# Fitting a helical minibinder to a sulfite reductase FAD-binding domain

The site posed a problem of mixed chemistry: strands and loops where nonpolar side chains lay among histidines, hydroxyl groups and charges of both signs. A binder had to cover the nonpolar parts without stranding the polar ones. The target was the FAD-binding FR-type domain of the sulfite reductase [NADPH] flavoprotein alpha-component from Vibrio parahaemolyticus serotype O3:K6.

Target sequence: QNPYTATLLTSQKITGRDSGKDVRHIEIDLDGSGLTYQPGDALGVWYENSSELASDILGKVGLSGVETVDVDGESLSIHSALVSKFEITTSNPQLVAKFAELSGSKKLQKLAEDKDKLREYSANTQIVDVFAEKKTKLTADELVGLLRRLTPRLYSIASSQAEVDEEVHLTVGLVEYDHNDEKRYGGASSFLAQRLEEGGDVKVFVEHNNNFKLP

Starting 66-residue minibinder: QEELEEFLEEFGNAEDMDVEELEKAVEKVFEAIEKNEKYRKKPEVYNDFMELIWRVVRLLKRKREQ

Predicted complex (target, then binder):
């Protein structure tokens, strides 16, 4: 898919100022794109990870961030690769099991022996917190070998093009939760809610849902 | 579907709600979606919730400008 580089017009918190929930109304300008959509279609959003989170992960595995890796035929610093190319928030059973081997963590090795516990742990623990289980030096290649590639996040399109013309509107809840008294965030939702500024570029595409259409 | 109908009834009087009431209403609907995995797995229901929120948000924006 060849995404269109669109402009963020509006990012507005629609929950109250004192609310602990951050839900955003997002308006994105599609003028010039030729993109069309129907109610029930999704907007695919390419996003970048937090630079701060990338640095935290590198610290956990003994990397400075200047080490290079090759991704898609391009040489990047490992820090840039974490920001733009890899999934660094959501963990998975395969990552946890492989890190258990690389780290020698007996806690994680025991988890990996019980498929249901491994799945539950992976669903509730972000990658940075998996790596916090045992201080472990990895090479940059070992780190990227644990990671899945970043994929776009699909958001249900809330708007009707008949009503908003060349714009697309989303309602995005900031995914956040606590882990050991530290806040953790979803990658795409935090990008849209916290890191992308109004007027900024966002790469998008329309994914049509031919199985469901509003009348 | 039953929960969506309850929200639609509640929001039938959204024009009469003040800014704070509308903000809490949006939060309530979003929490219901987050807590109920079934809605996230049924695109038709999820999209109906998103359209409901969108209508309320446009009203909220208008009221905040007043």
């Amino acid at each position: 898919q060849n995404p269109y580089t669109a402009t963020l017009l509006t990012s507005q918190k629609i929950t109250g100022r004192d609310s602990g929930k951050d839900v955003r109304h997002i308006e994105i300008d599609l003028d010039g794109s030729g993109l069309t959509y129907q109610p029930g279609d999704a907007l695919g959003v390419w996003y970048e990870n937090s630079s701060e989170l990338a640095s935290d992960i590198l610290g956990k595995v003994g990397l400075s961030g200047v080490e290079t890796v090759d991704v898609d035929g391009e040489s990047l610093s490992i820090h840039s690769a974490l920001v733009s190319k890899f999934e660094i928030t959501t963990s998975n059973p395969q990552l946890v099991a492989k890190f258990a081997e690389l780290s020698g963590s007996k806690k994680l090795q025991k988890l990996a022996e019980d498929k249901d516990k491994l799945r539950e742990y992976s669903a509730n623990t972000q990658i940075v917190d998996v790596f916090a289980e045992k201080k472990t030096k990895l090479t940059a290649d070992e780190l990227v070998g644990l990671l899945r590639r970043l994929t776009p996040r699909l958001y249900s399109i809330a708007s009707s093009q008949a009503e908003v013309d060349e714009e697309v509107h989303l309602t995005v809840g900031l995914v956040e939760y606590d882990h050991n008294d530290e806040k953790r965030y979803g990658g795409a939702s935090s990008f849209l809610a916290q890191r992308l500024e109004e007027g900024g570029d966002v790469k998008v595409f329309v994914e049509h849902n031919n199985n469901f259409k509003l009348p | 579907q039953e929960e969506l109908e309850e929200f639609l009834e509640e929001f039938g009087n959204a024009e009469d709600m003040d800014v704070e009431e509308l903000e809490k209403a949006v939060e309530k609907v979003f929490e219901a979606i987050e807590k109920n995995e079934k809605y996230r797995k049924k695109p038709e229901v999820y999209n109906d919730f998103m359209e409901l929120i969108w209508r309320v948000v446009r009203l909220l924006k208008r009221k905040r400008e007043q």

All structures and binding effects here were model predictions, and experiments might show something different. Every mutation was made in the binder, and each trial was compared with the parent, the best design up to that point.

## Trial 1: E23Q/E44Y

Binder E23, in helix 2, rested against target T15 and G16, while E44, in helix 3, grazed target F212. The pair was predicted to destabilize the complex, and the parent was kept. No reliable binding mode emerged, so the cost could not be assigned to either mutation.

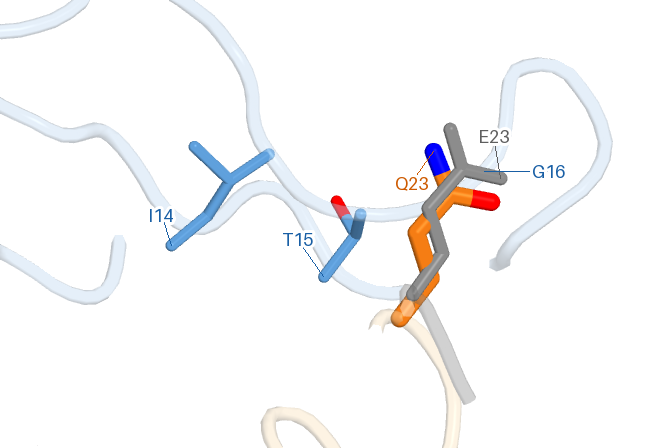
E23Q beside target I14, T15 and G16, with the old side chain gray, the new one orange and target residues blue. In every panel, a dashed line is a polar contact in that particular model; the description keeps to bonds found in a majority of the models.

## Trial 2: N47R/K61R

In helix 3, N47 hydrogen-bonded to target S156 and touched F212, and K61 formed a salt bridge with target E27. These mutations were predicted to stabilize the complex, and both were carried forward. R47 lay against target G40 and F212. R61 kept the bridge and added hydrogen bonds to target Q12 and H25. Arginine's broad guanidinium group can serve several partners at once, which may explain the gain, although neither mutation was tested alone.

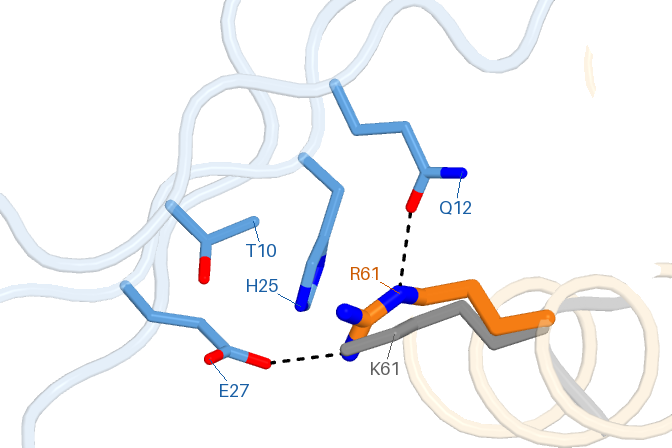
K61R with target T10, Q12, H25 and E27.

## Trial 3: R47M/R64L

Binder R47 contacted target G40 and F212, and R64 hydrogen-bonded to the backbone of target K13 and I14. A less stable complex was predicted, so both arginines stayed. The variant could not be placed with confidence. Leucine has no side-chain donor for those backbone bonds, a plausible cost, but R47M may also have contributed.

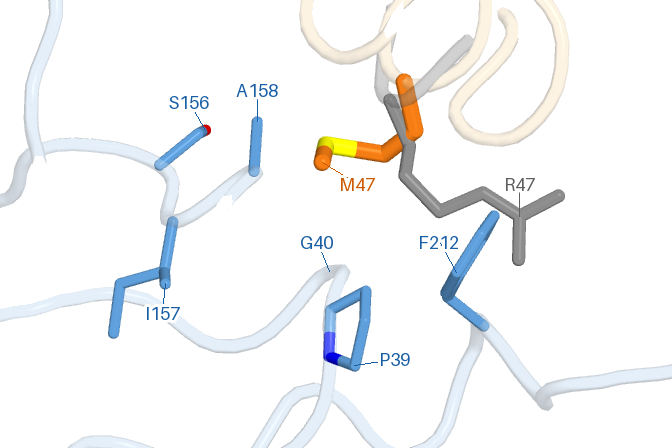
R47M with target P39, G40, S156, I157, A158 and F212.

## Trial 4: E31D

Binder E31, in helix 2, leaned on target K21 without forming a salt bridge. Shortening it was predicted to stabilize the complex, and D31 joined the parent. Aspartate kept the contact and also bridged to K21. With the charge unchanged, the benefit probably came from better placement of the carboxylate.

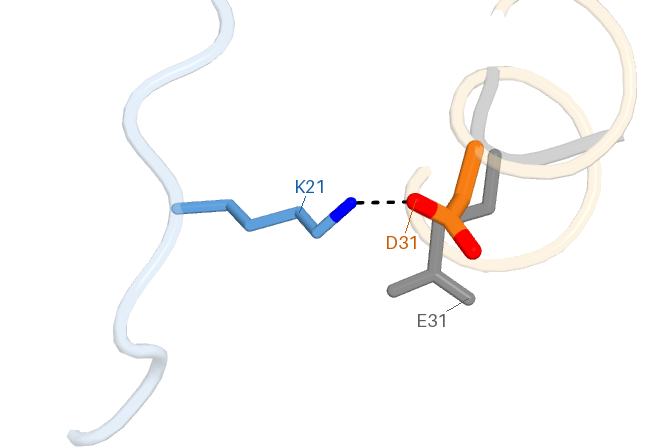
E31D beside target K21.

## Trial 5: M50I

M50, in helix 3, lightly brushed target S156, A158 and T171. Isoleucine was predicted to destabilize the complex and was not adopted. I50 packed against A158 alone, suggesting that in this parent the shorter, branched side chain did not span the patch.

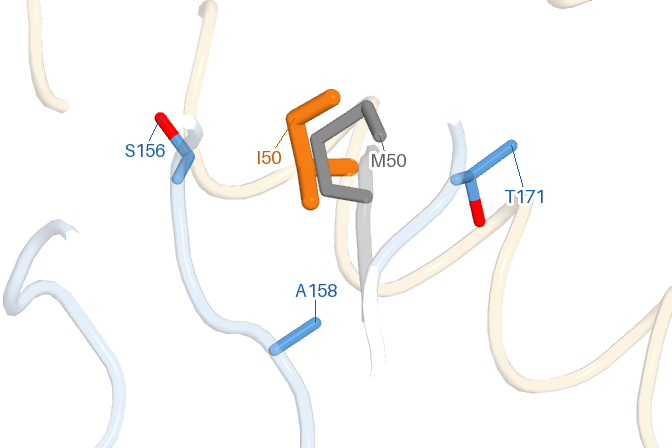
M50I with target S156, A158 and T171.

## Trial 6: E27N/R55L

Binder E27 lay against target T15 and K21 and hydrogen-bonded to S19, while R55 paired with target E163. The prediction was a strongly destabilized complex, and the parent stood. No dependable pose was found. Removing a complementary charge from each contacting helix may have been responsible, but the two effects could not be separated.

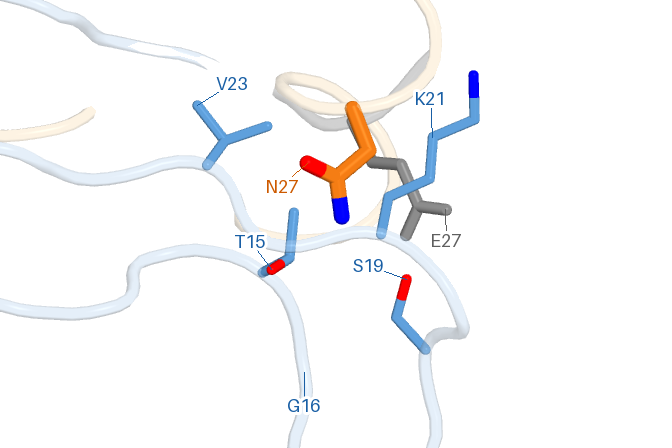
E27N, with the variant laid onto the earlier design's pose, near target T15, G16, S19, K21 and V23.

## Trial 7: E27D/R55P

The same binder residues were mutated again: E27, which met target T15, S19 and K21, and R55, the partner of target E163. This pair was also predicted to destabilize the complex greatly and was discarded. The binding mode was again uncertain. Aspartate preserved the charge with less reach, and proline probably disrupted helix 3, so the trial could not show whether D27 alone was tolerable.

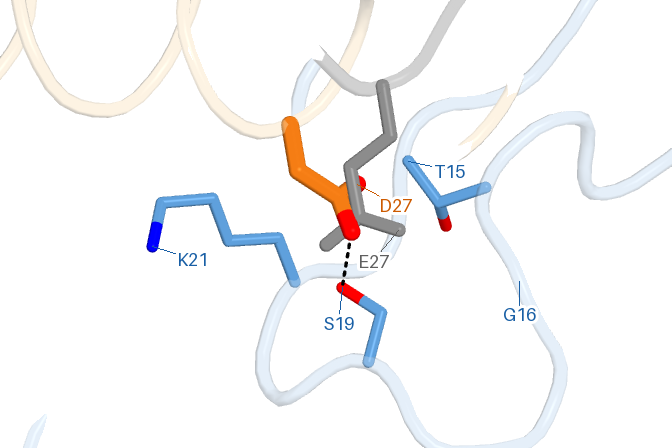
E27D with target T15, G16, S19 and K21.

## Trial 8: E44M/V57T

In this parent, binder E44 packed against target F212, and V57 covered target I14 and H25. Together the mutations were predicted to stabilize the complex, and this variant became the parent. M44 only skimmed target G40 and N209, and T57 kept valine's partners. Elsewhere, binder E23 gained contact with target T15, while R64 lost its bond to the I14 backbone. Threonine's valine-like shape probably preserved the fit, but the contacts did not clearly explain the gain.

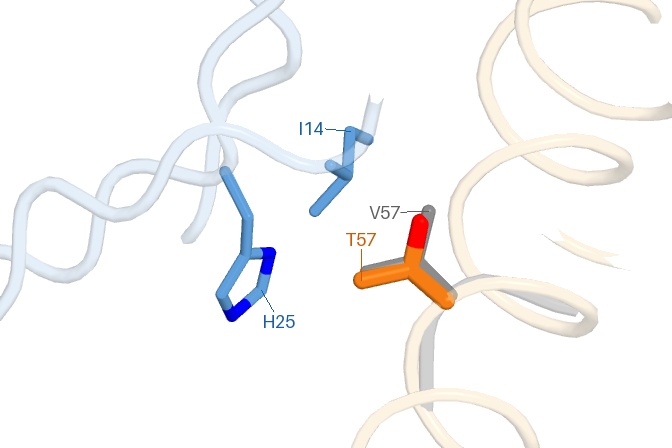
V57T with target I14 and H25.

## Trial 9: W54H

Binder W54 spread across target A158, S159, E163 and V164 and hydrogen-bonded to H169. Histidine was predicted to leave stability about the same, and tryptophan was retained. H54 still met A158 and S159 and bonded to H169, although the bridge from binder R55 to target E163 disappeared. A smaller ring that also carried an NH group apparently sufficed.

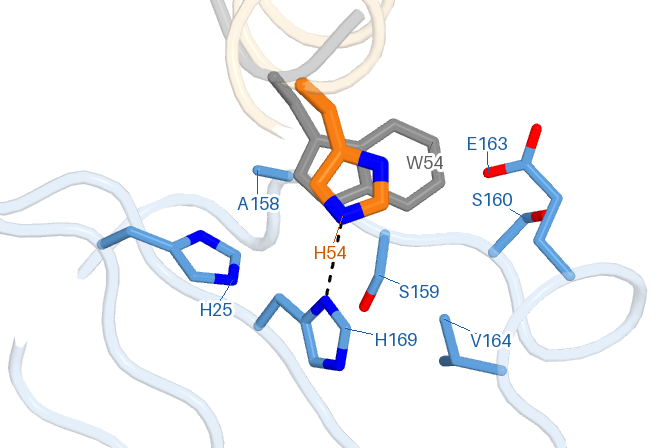
W54H with target H25, A158, S159, S160, E163, V164 and H169.

## Trial 10: R64D

Near the end of helix 3, R64 hydrogen-bonded to the backbone of target K13. Reversing its charge was predicted to destabilize the complex, so arginine remained. D64 barely reached target Q12, and binder L60 and E27 lost their packing on target I14 and K21, respectively. A short carboxylate cannot donate to a backbone carbonyl, which likely loosened this end of the interface.

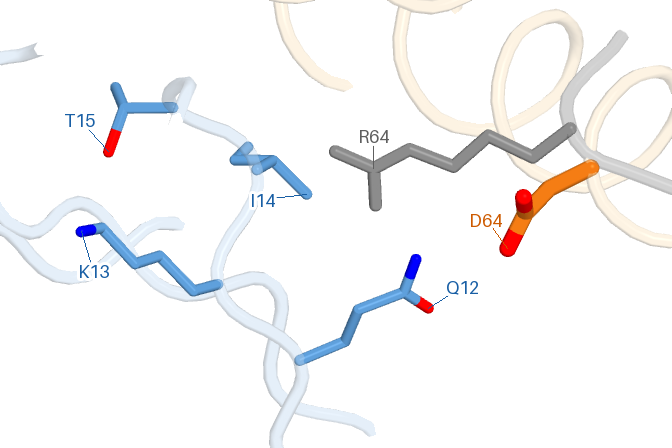
R64D with target Q12, K13, I14 and T15.

## Trial 11: E23F

Binder E23 sat against the target loop at T15 and G16. A large destabilization was predicted for phenylalanine, which was rejected. The model gave no trustworthy placement. A bulky ring may have suited this polar loop poorly, though size would not explain the earlier result with E23Q/E44Y.

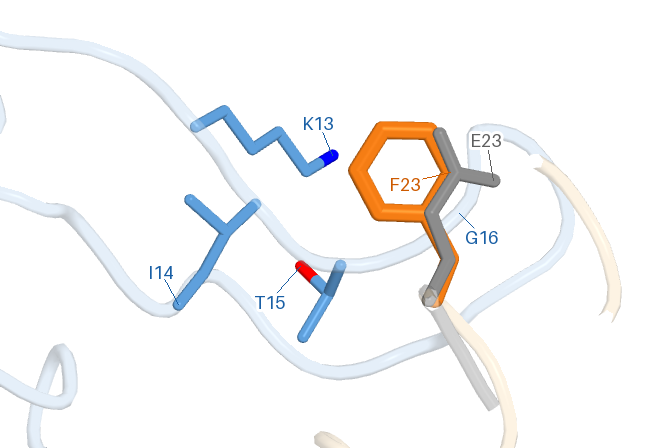
E23F with target K13, I14, T15 and G16.

## Trial 12: T57W

Binder T57 rested on target I14 and H25. Tryptophan there was predicted to destabilize the complex, leaving the parent unchanged. W57 kept both partners and reached target Q12, but binder R61 lost its hydrogen bond to Q12, and helix 2 lost some packing on target T15 and K21. The indole probably crowded a space that valine and threonine had fitted.

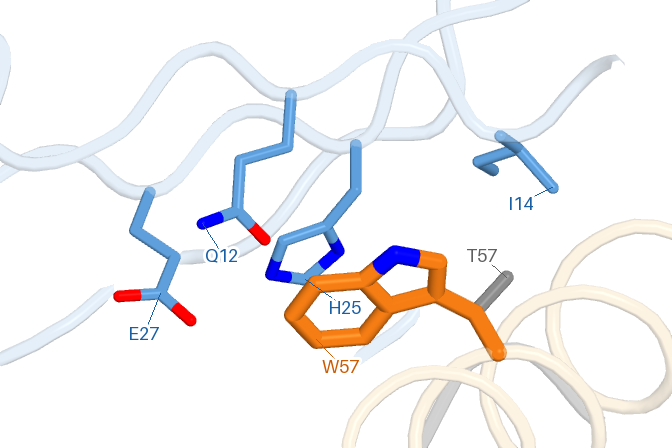
T57W with target Q12, I14, H25 and E27.

## Trial 13: R40G/W54Y

R40, in a binder loop, had no persistent target contact, whereas W54 covered target A158, S159, E163 and V164 and bonded to H169. The complex was predicted to be much less stable, and neither mutation was kept. Y54 retained the H169 bond and touched target H25, but left E163 and V164, and the R55 bridge was lost. Histidine had shed those contacts without penalty, so tyrosine's differently placed donor or the glycine's flexibility seemed likelier causes.

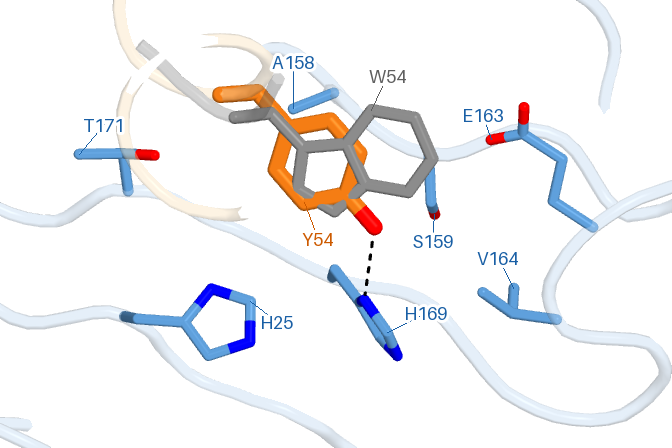
W54Y with target H25, A158, S159, E163, V164, H169 and T171.

## Trial 14: F30V/Y46N

F30, in helix 2, covered target V23 and G173, and Y46, in helix 3, touched target S156. Replacing both rings was predicted to destabilize the complex, and the variant was dropped. V30 reached only V23, and N46 made no lasting contact. Valine was probably too short to fill the space over the glycine, though Y46N may have shared the cost.

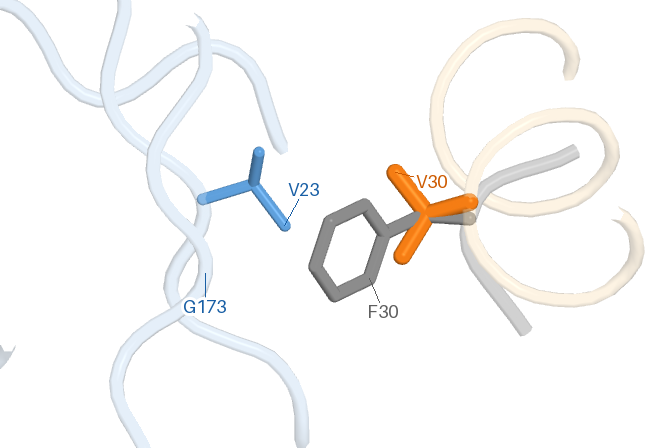
F30V with target V23 and G173.

## Trial 15: M50I

Binder M50 still only grazed target S156, A158 and T171, but the parent now carried M44 and T57. Here isoleucine was predicted to stabilize the complex, and it was adopted. I50 packed against all of those target residues. Binder P43 gained contact with target L154 and Y155, and R40 with R153, while Y46 left target S156 and R58 lost its bridge to target E163. The contrast with trial 5 suggested that isoleucine's fit depended on how the rest of helix 3 was seated.

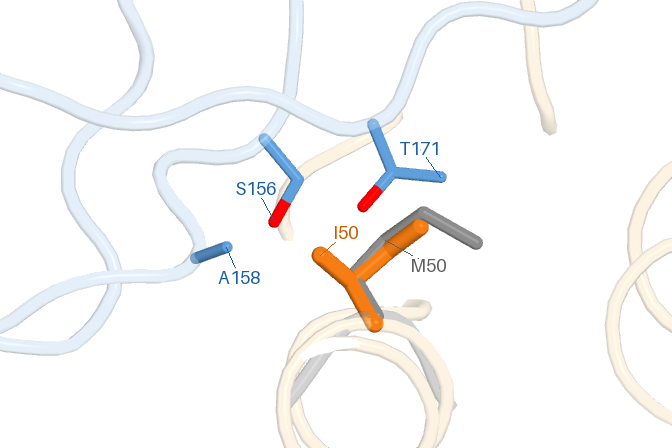
M50I with target S156, A158 and T171.

## Trial 16: M44E/R62K

Binder M44 lightly touched target G40, A42, S156 and N209, and R62 had no steady partner. Destabilization was predicted, and the parent was retained. Neither new side chain engaged the target, and the packing of binder R40 on target R153 and of P43 on L154 was lost. Methionine may have helped seat the start of helix 3, though R62K was not excluded as a cause.

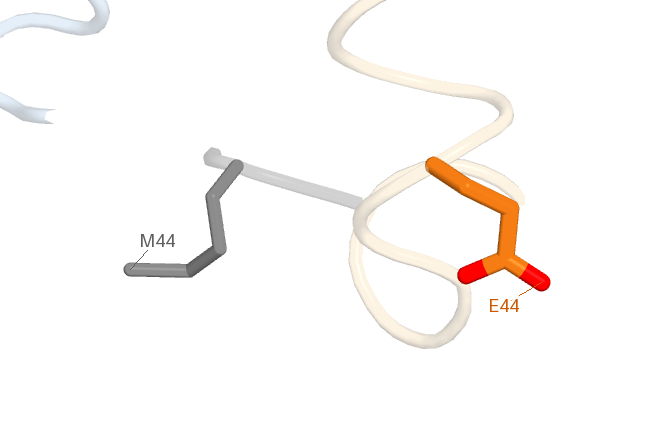
M44E, with the old binder laid onto the new pose and no target residue close enough to be drawn.

## Trial 17: Y46H/W54Y

Binder Y46 no longer held a target contact, while W54 packed across target A158, S159, E163, V164 and H169. The pair was predicted to destabilize the complex severely and was set aside. H46 just brushed target S156. Y54 again kept the H169 bond and touched target H25, while binder I50 lost target T171 and P43 lost Y155. Large losses in both tyrosine variants pointed toward W54Y, although it was never isolated.

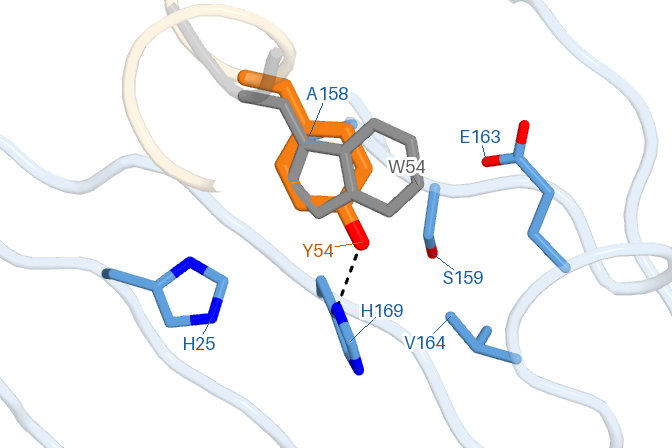
W54Y with target H25, A158, S159, E163, V164 and H169.

## The final design and what the target wanted

The best design came from trial 15 and carried E31D/E44M/N47R/M50I/V57T/K61R. Its modelled interface was confident, and its complex was predicted to be far more stable than the starting one.

Final sequence: QEELEEFLEEFGNAEDMDVEELEKAVEKVFDAIEKNEKYRKKPMVYRDFIELIWRVTRLLRRKREQ

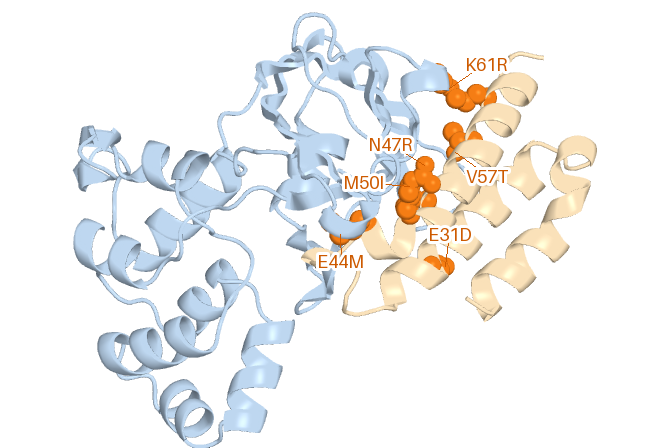
The whole final complex, with the target pale blue, the binder pale orange and side chains that differ from the start as orange spheres.

Along binder helix 2, the predictions favored acids facing target K21, especially aspartate at 31, alongside E27 and E34. They also favored keeping E23 against target T15 and G16, and a large ring at 30 over target V23 and G173.

Along helix 3, they favored tryptophan or histidine at 54, bonded to target H169, and a compact residue at 57 over target I14 and H25. Isoleucine at 50 suited target S156, A158 and T171, but only once M44 and T57 were present. Arginine was preferred at 64, for the target K13 backbone, and at 61, for target Q12, H25 and E27, although R61 arrived together with R47.

The predictions argued against phenylalanine at 23, tryptophan at 57, aspartate at 64 and, from paired mutations only, tyrosine at 54 or replacing binder E27 and R55 together.